An arginine in a loop, a short way along the chain from a helix rich in charged side chains, marked the surface of human RNA ligase 1 (RLIG1) examined here. A nanobody was edited against this target by a script, and each variant was compared with the best design up to that point, called the reference. All structures and effects on binding were computed from predictions of the interface, and none was measured.

Target sequence: MKRLGSVQRKMPCVFVTEVKEEPSSKREHQPFKVLATETVSHKALDADIYSAIPTEKVDGTCCYVTTYKDQPYLWARLDRKPNKQAEKRFKNFLHSKENPKEFFWNVEEDFKPAPECWIPAKETEQINGNPVPDENGHIPGWVPVEKNNKQYCWHSSVVNYEFEIALVLKHHPDDSGLLEISAVPLSDLLEQTLELIGTNINGNPYGLGSKKHPLHLLIPHGAFQIRNLPSLKHNDLVSWFEDCKEGKIEGIVWHCSDGCLIKVHRHHLGLCWPIPDTYMNSRPVIINMNLNKCDSAFDIKCLFNHFLKIDNQKFVRLKDIIFDV

Starting nanobody: EVQLVESGGGLVQPGGSLRLSCAASGFTFDDYTMGWFRQAPGQEREFVALISWDRGDTDYSDSAYGRFTISRDNAKNTVYLQMNSLKPEDTGVYFCAAKLHSEWYTPSKYDYWGQGTQVTVSS

Modelled complex:
């Protein structure tokens, strides 16, 4: 029985990658880009990639649900990065083509102290009370999304801690071709990672909401399993991304049986993202908030109230959702 | 043996309508995405419309959107293309195609093909 993994760490590419000295379409100031070769990586083979569950890589920002102050809470991804001096030391070490795991980190000198309430990603190795940086020199982790923190106002818009609910997009339980937006108990999401998408996230690749009426949603990682992926060959994947309806996505995340997560992004294959006609917007969506008379208890301007006013409505595409305000 | 048989083509004036049908046999129709493609003289086959195997979701080329409607009747193993507001540039041979489980826009990815039916829109 295959299981969906949690996105606690950065995911390696399914293919062996090479650095090319040419402009990146995603990063105009970067003098190189990382491209996949035709060779499946050792990490992918060791994880038994051919038996893994392929899922849509959703373009947003990573979130996590776990306990904070004795209740389920949404947490935002916050990866700690080395200071400039340590980053320079690390890059010089990598220039000598040494194994990045052999690099010596002095975490207390190489990194700023962790932000208040920050926790490391699960299963992060600790040495002398300090988390060990990953192969990229980063320390993945999480900070709680507190209601009054303006830095995370868009994260806050998809949760309500008084009622312990989150605004979630998934497949409809009775119809996999129909998307469903609902309020989900935060307790049902415990220990899961999710992707936050919407108006103010990553340039809004899915075209959701507007500046006047922002629309944000949480998608549990692995919620959109790919039904018919071609063979794991470079050319077959390129054709699939370009010319298959289901391939109109940012990338693929494979959930391996050992819990390892492995990815490929369109950019690894030399393809463009964002694109105008995404698979996310090729399916209808229904609003099923499943809330009792709680709608009288919500702030009139909050996202939950907006969705309650259009409860039980069906839209042809996710980007067609318009609030009755 | 797999067969896809198109019908309903013909000659029509600009602004007119035609309804194409494609009767399928020899495979489990419900497992196949059905598509319509067309080929004008001297051109390669191009995507017109598809209807998915698992829910009947539809997709259209830019030229077909808003004018053509694909539908399927799984009880009759038949896919249809209703073509309205026809234009001379819609002239060509229309082919029905079937693909197991996937929705592809590329003709070469489809498993089975019909013989085609001629549609002519004369000005």
């Amino acid at each position: 029985m295959k299981r969906l993994g949690s996105v606690q760490r950065k995911m390696p590419c399914v293919f062996v990658t090479e650095v090319k000295e040419e402009p990146s379409s995603k990063r105009e100031h970067q003098p190189f880009k990382v491209l996949a070769t035709e060779t499946v990586s050792h990490k992918a083979l060791d994880a038994d990639i051919y038996s893994a569950i392929p899922t849509e890589k959703v373009d947003g920002t990573c979130c996590y649900v776990t306990t904070y102050k004795d209740q389920p809470y949404l947490w935002a991804r916050l990866d700690r990065k080395p200071n400039k001096q340590a980053e320079k030391r690390f890059k010089n070490f990598l220039h000598s083509k040494e194994n990045p795991k052999e690099f010596f980190w002095n975490v207390e000198e190489d990194f700023k102290p962790a932000p208040e309430c920050w926790i490391p990603a699960k299963e992060t190795e600790q040495i002398n009370g300090n988390p060990v940086p990953d192969e990229n020199g980063h320390i993945p982790g999480w900070v709680p999304v507190e209601k009054n923190n303006k830095q995370y106002c868009w994260h806050s818009s998809v949760v309500n801690y008084e009622f312990e609910i989150a605004l979630v997009l998934k497949h409809h339980p009775d119809d996999s071709g129909l998307l469903e937006i609902s309020a989900v108990p935060l307790s049902d999401l415990l220990e899961q990672t999710l992707e936050l998408i919407g108006t103010n996230i990553n340039g809004n690749p899915y075209g959701l909401g507007s500046k006047k009426h922002p629309l944000h949603l949480l998608i549990p990682h692995g919620a959109f399993q790919i039904r018919n992926l071609p063979s794991l060959k470079h050319n077959d994947l390129v054709s699939w991304f370009e010319d298959c309806k289901e391939g109109k996505i940012e990338g693929i995340v494979w959930h391996c049986s050992d819990g390892c997560l492995i990815k490929v992004h369109r950019h690894h294959l030399g393809l463009c993202w964002p694109i105008p006609d995404t698979y996310m917007n090729s399916r209808p969506v229904i609003i099923n908030m499943n809330l009792n008379k709680c709608d009288s208890a919500f702030d009139i301007k909050c996202l939950f109230n907006h969705f309650l006013k259009i409860d039980n409505q069906k839209f042809v595409r996710l980007k067609d959702i318009i609030f009755d305000v | 043996e797999v067969q896809l048989v198109e019908s309903g083509g013909g000659l029509v004036q600009p602004g007119g309508s035609l309804r194409l049908s494609c009767a399928a046999s020899g495979f489990t129709f419900d497992d196949y995405t059905m598509g319509w493609f067309r080929q004008a003289p001297g051109q390669e086959r191009e995507f017109v419309a598809l209807i998915s195997w698992d829910r009947g979701d539809t997709d259209y080329s830019d030229s077909a959107y808003g004018r053509f409607t694909i539908s399927r009747d799984n009880a009759k193993n038949t896919v249809y293309l209703q073509m309205n507001s026809l234009k001379p540039e819609d002239t060509g041979v229309y082919f029905c195609a079937a693909k197991l489980h996937s929705e592809w826009y590329t003709p070469s990815k489809y498993d089975y093909w019909g013989q085609g039916t001629q549609v002519t829109v004369s000005s």

Residues were numbered sequentially along each chain, without an antibody numbering scheme. Below, positions up to 123 belong to the binder, and higher ones, including that arginine, R227, to the target.

## Variant 1: R55S and D62R

Combining R55S in CDR2 with D62R in the framework gave a poorer predicted binder than the starting design. One edit removed a positive charge from the loop, and the other turned an acidic residue basic. Neither design could be placed reliably on the target, so contacts offered no explanation, and neither edit could be singled out.

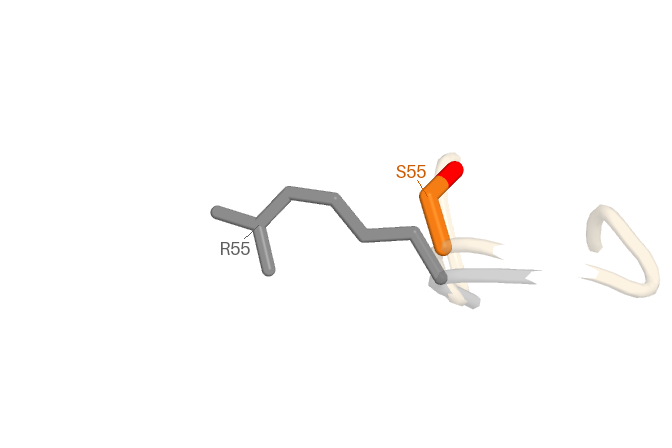
R55S is shown with the old binder laid onto the new pose, old side chain gray and new orange; target residues, blue in close-ups, are too distant to appear. In every panel, a dashed line is a polar contact in that particular model; the text goes by what most predictions agree on, which may be fewer bonds.

## Variant 2: R55Y

R55Y ranked lower than the starting design, which remained the reference. An aromatic ring replaced a flexible, charged side chain in CDR2, but the binder again had no dependable pose from which to read a cause.

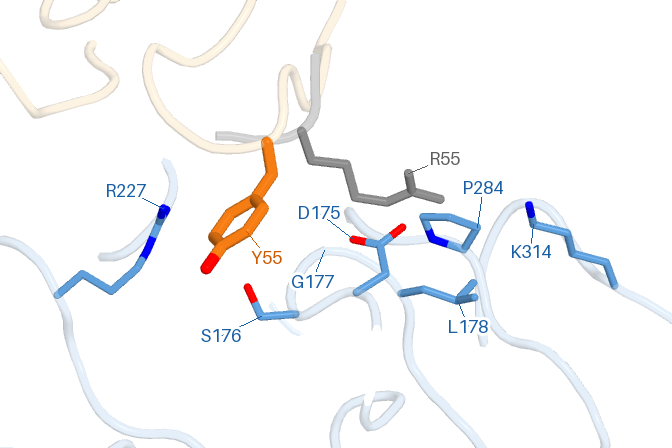
R55Y is shown with nearby target residues, including D175, S176, G177 and R227.

## Variant 3: D57N, Y65R and S102M

Together, D57N, Y65R and S102M were predicted to boost binding greatly, and all three were carried into a new reference. The binder now adopted a defined pose. In CDR2, N57 rested against target K245 and hydrogen bonded to Y279. In CDR3, M102 lay along the target loop formed by N228, L229 and P230. Framework residue R65 made no consistent contact.

Methionine offers a long, adaptable nonpolar surface that serine lacks, which plausibly suited the leucine and proline of this loop. Asparagine keeps the size of aspartate but sheds its charge and can donate hydrogen bonds. Either could have helped, although the gain could not be divided among the three edits.

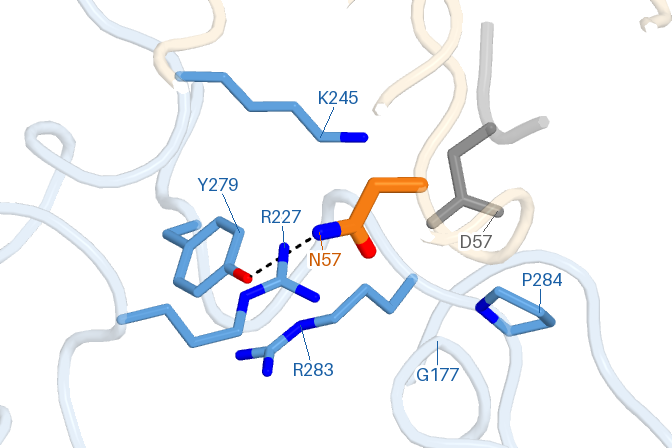
D57N is shown among target residues G177, R227, K245, Y279, R283 and P284.

## Variant 4: D31R and S52N

The pair D31R and S52N left the ranking essentially unchanged and was not kept. Position 31 in CDR1 had no stable contact with either side chain, while position 52 in CDR2 lost its glancing contact with target R227. Elsewhere, binder R55 gained a hydrogen bond to the D174 backbone, and N57 settled against G177. Binder E103 formed a salt bridge with K245 and no longer lay near the similarly charged E246. These apparently favorable shifts brought no net benefit.

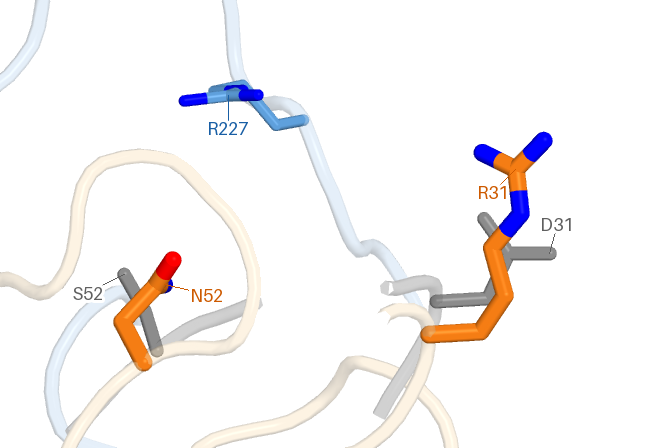
S52N and D31R are shown with target R227.

## Variant 5: D30S

With D30S, the design ranked about level with the reference, which was retained. Neither aspartate nor serine at this CDR1 position engaged the target steadily. Binder R55 gained a hydrogen bond to the backbone of target D174, and N57 leaned on G177 and bonded to its backbone, without appreciable effect.

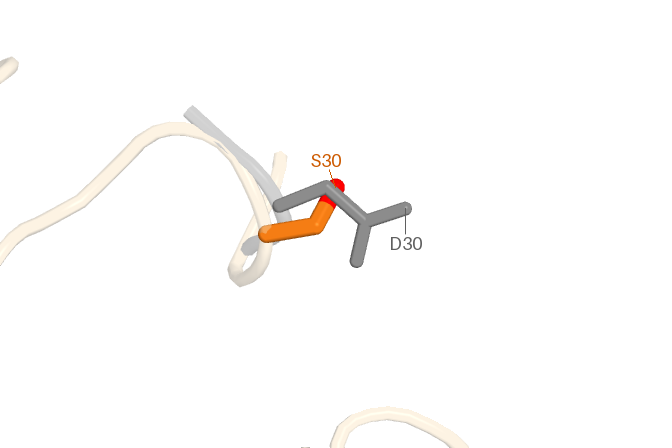
D30S is shown with no target residue near enough to draw.

## Variant 6: D54E

D54E was predicted to diminish binding and was discarded. In the reference, D54 of CDR2 formed a salt bridge with target R227. Glutamate preserved that bridge, lay against the arginine and added a hydrogen bond to S176. However, binder M102 lost its contact with P230, and R65 came close to the positive charge of target R317, although the close approach of E103 to E246 disappeared. The extra methylene may have shifted the binder enough to trade nonpolar packing in CDR3 for local contacts in CDR2.

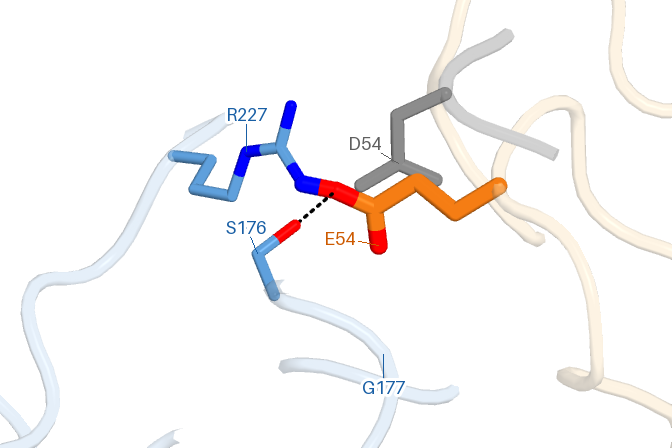
D54E is shown beside target S176, G177 and R227.

## Variant 7: S52N

On its own, S52N made a poorer predicted binder. Asparagine, like serine, only grazed target R227. Binder R55 gained a hydrogen bond to the D174 backbone, along with packing and a salt bridge at D175, and E103 no longer sat near E246. These contacts did not account for the decline, and serine was kept.

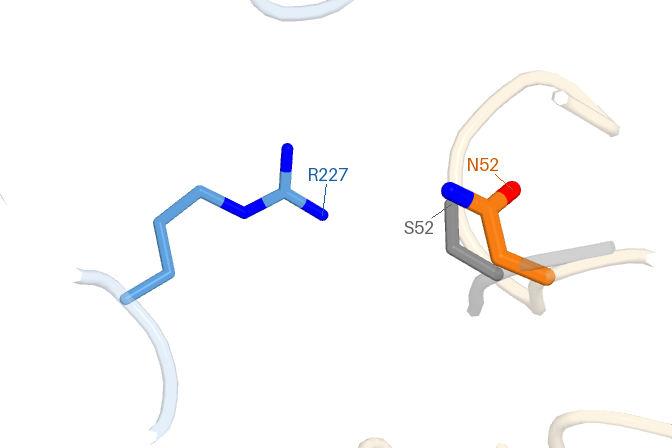
S52N is shown next to target R227.

## Variant 8: D31R

D31R alone ranked slightly higher and became the reference. Position 31 had no persistent target contact before or after, but binder R55 now lay against target D175 and formed a salt bridge with it. That bridge had also appeared in the lower-ranked variant 7, making it a weak explanation, and the charge reversal may instead have acted at longer range. The result suggested that D31R and S52N had offset each other in variant 4.

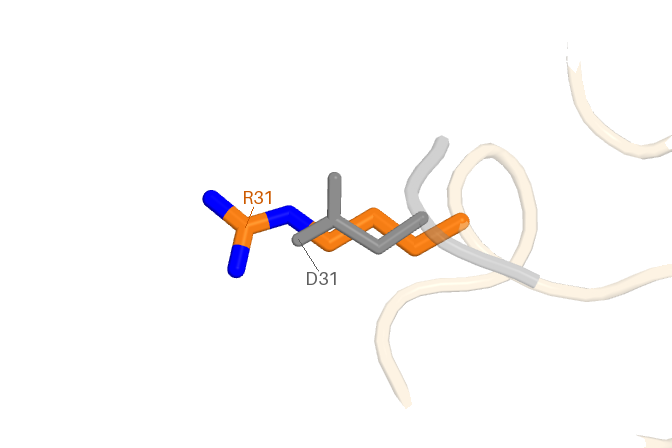
D31R is shown without target residues, none being close enough.

## Variant 9: D30S with R31 present

Repeated on the new reference, D30S was neither a better nor a poorer predicted binder, and it was not adopted. Position 30 again made no lasting contact. A hydrogen bond from binder H101 to target N228 was lost, which suggested that this bond contributed little.

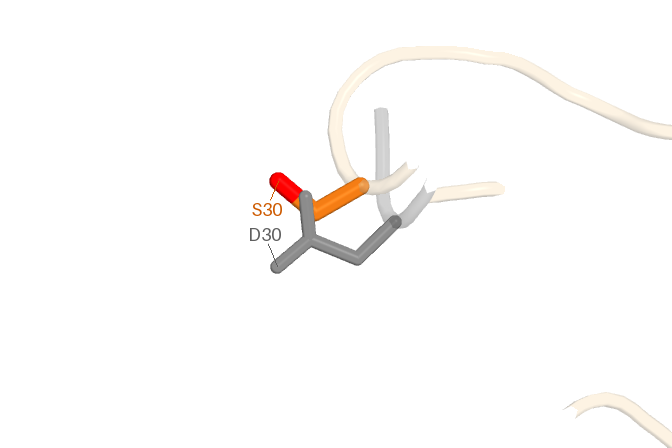
D30S is shown with no target residue within drawing distance.

## Variant 10: W53S

W53S made little difference to the ranking, so the reference stood. The CDR2 tryptophan had only brushed target R227 and N228, and serine held no steady contact. Binder N57 gained a hydrogen bond to K245, while D54 lost its salt bridge to R227 and R55 lost its packing and bridge at D175. Tolerance of these losses implied that neither the large ring nor these CDR2 ion pairs were essential, though the new bond may have partly compensated.

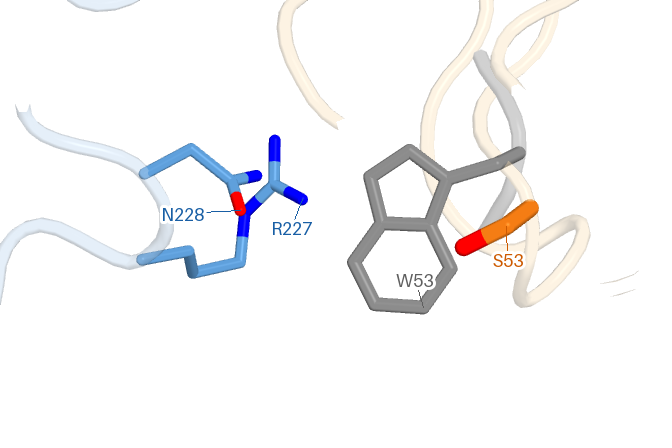
W53S is shown with target R227 and N228.

## Variant 11: D30S and S52N

The combination of D30S and S52N ranked lower and was set aside. Position 30 still had no stable contact, and N52 made a marginal one with target R227 that serine lacked in this reference. Binder W53 came to rest on R227, E103 exchanged its salt bridge with R227 for one with K245, and R55 lost its hold on D175. Because D30S had been neutral alone and S52N unfavorable, the asparagine was the likelier cause, perhaps by disturbing its neighbors around R227.

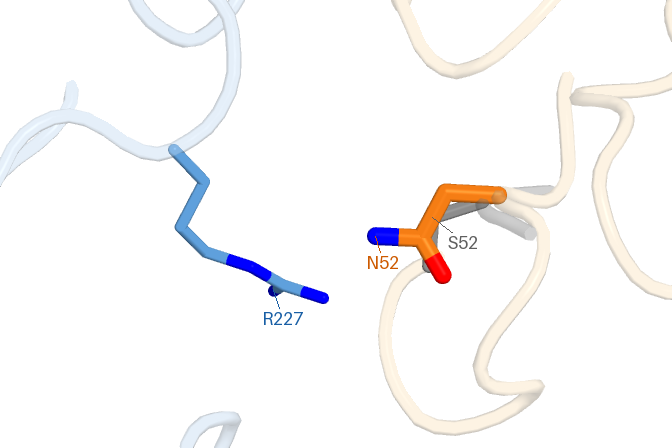
The S52N edit is shown alongside target R227.

## Variant 12: R55S

R55S yielded a slightly better predicted binder and was carried forward. Arginine had hydrogen bonded to the backbone of target D174 and had both packed and paired with D175, whereas serine merely skimmed D175 and G177. Lost contacts did not explain a gain, but ordering and desolvating a long, charged side chain can cost as much as an exposed salt bridge returns. The lower rank of variant 1 was no contradiction, since R55S had there accompanied D62R in a binder without a defined pose.

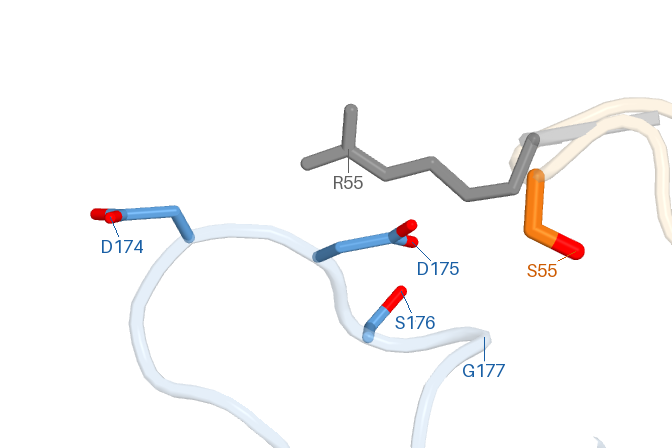
R55S is shown by target residues D174, D175, S176 and G177.

## Variant 13: L50Y, H101L and E103K

Introducing L50Y, H101L and E103K was predicted to diminish binding sharply, and the reference was kept. Binder L50 had lightly touched target K245, and H101 had rested on N228. E103 had formed a salt bridge with R227 and held K245 through packing and a hydrogen bond between backbones, despite lying near E246. After the edits, no reliable pose remained. Placing lysine where an acid had paired with R227 was a plausible cause, but the bulkier tyrosine and the loss of histidine could also have contributed.

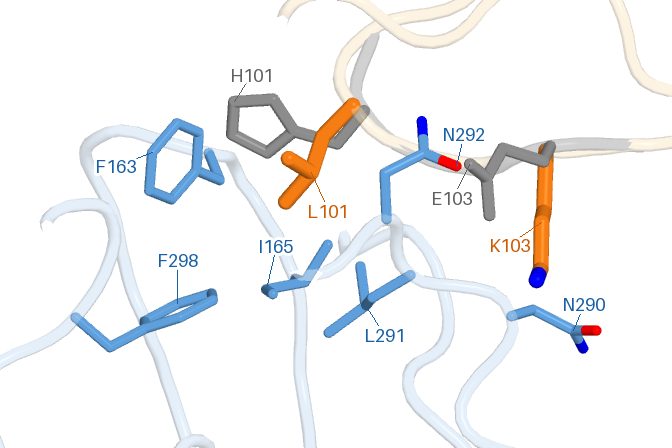
E103K and H101L are shown with the old binder laid onto the new pose, near target F163, I165, N290, L291, N292 and F298.

## Variant 14: R31D, N57D and M102A

The variant bearing R31D, N57D and M102A ranked far lower and was rejected. It too could not be placed with confidence. In the reference, binder R31 had no stable contact, N57 lay against target G177 and bonded to its backbone, and M102 covered N228, L229 and P230. Alanine was probably too short to supply that packing, and aspartate restored a charge in place of the neutral amide. This agreed with variant 3, but again did not separate the roles of positions 57 and 102.

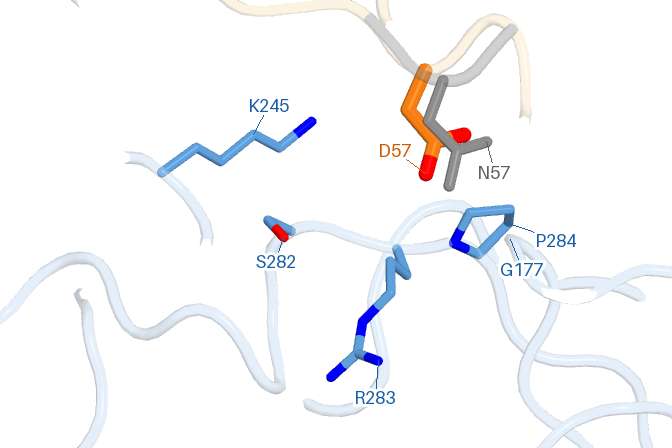
N57D is shown with target G177, K245, S282, R283 and P284.

## The resulting design and the preferences of the site

Variant 12 was the best design overall, carrying D31R, R55S, D57N, Y65R and S102M. It ranked far higher than the start, although its interface was predicted with only moderate confidence.

Final nanobody: EVQLVESGGGLVQPGGSLRLSCAASGFTFDRYTMGWFRQAPGQEREFVALISWDSGNTDYSDSARGRFTISRDNAKNTVYLQMNSLKPEDTGVYFCAAKLHMEWYTPSKYDYWGQGTQVTVSS

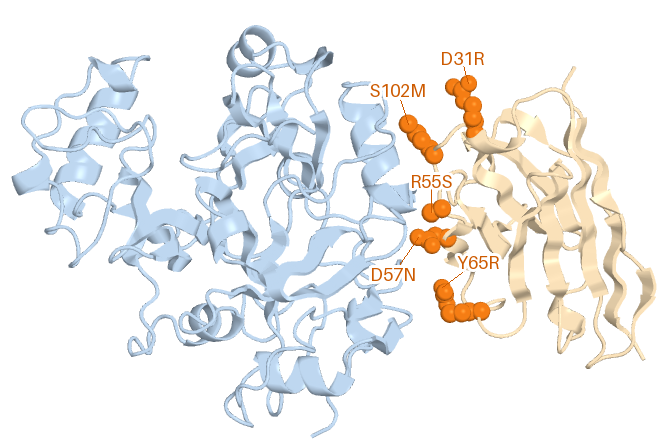
The whole final complex is shown with the target pale blue, the binder pale orange and the side chains that differ from the start as orange spheres.

CDR3 carried most of the modelled interface. Binder H101 and M102 lay on the target loop beginning at N228, and E103 linked R227 with K245. W104 rested on the helical residues S239, W240 and D243 and the adjoining C244. Y105 lay across D243, C244, K245 and K248, with a hydrogen bond between its backbone and that of D243. From CDR2, D54 paired with R227, N57 engaged G177, and T58 made a backbone hydrogen bond to K245. T58, W104 and Y105 were never edited, so their importance rested on the modelled contacts alone.

The predictions therefore favored a long nonpolar side chain at binder position 102 together with a neutral amide at 57, in a design retaining histidine at 101, an acid at 103 and aromatic residues at 104 and 105. They preferred the shorter aspartate at 54 and serine at 52, with slight advantages for serine at 55 and arginine at 31, and were indifferent to serine at 30 or 53. They argued against glutamate at 54 and asparagine at 52, and most strongly against the combinations that reversed the charge at 103 or shortened 102 while restoring an acid at 57.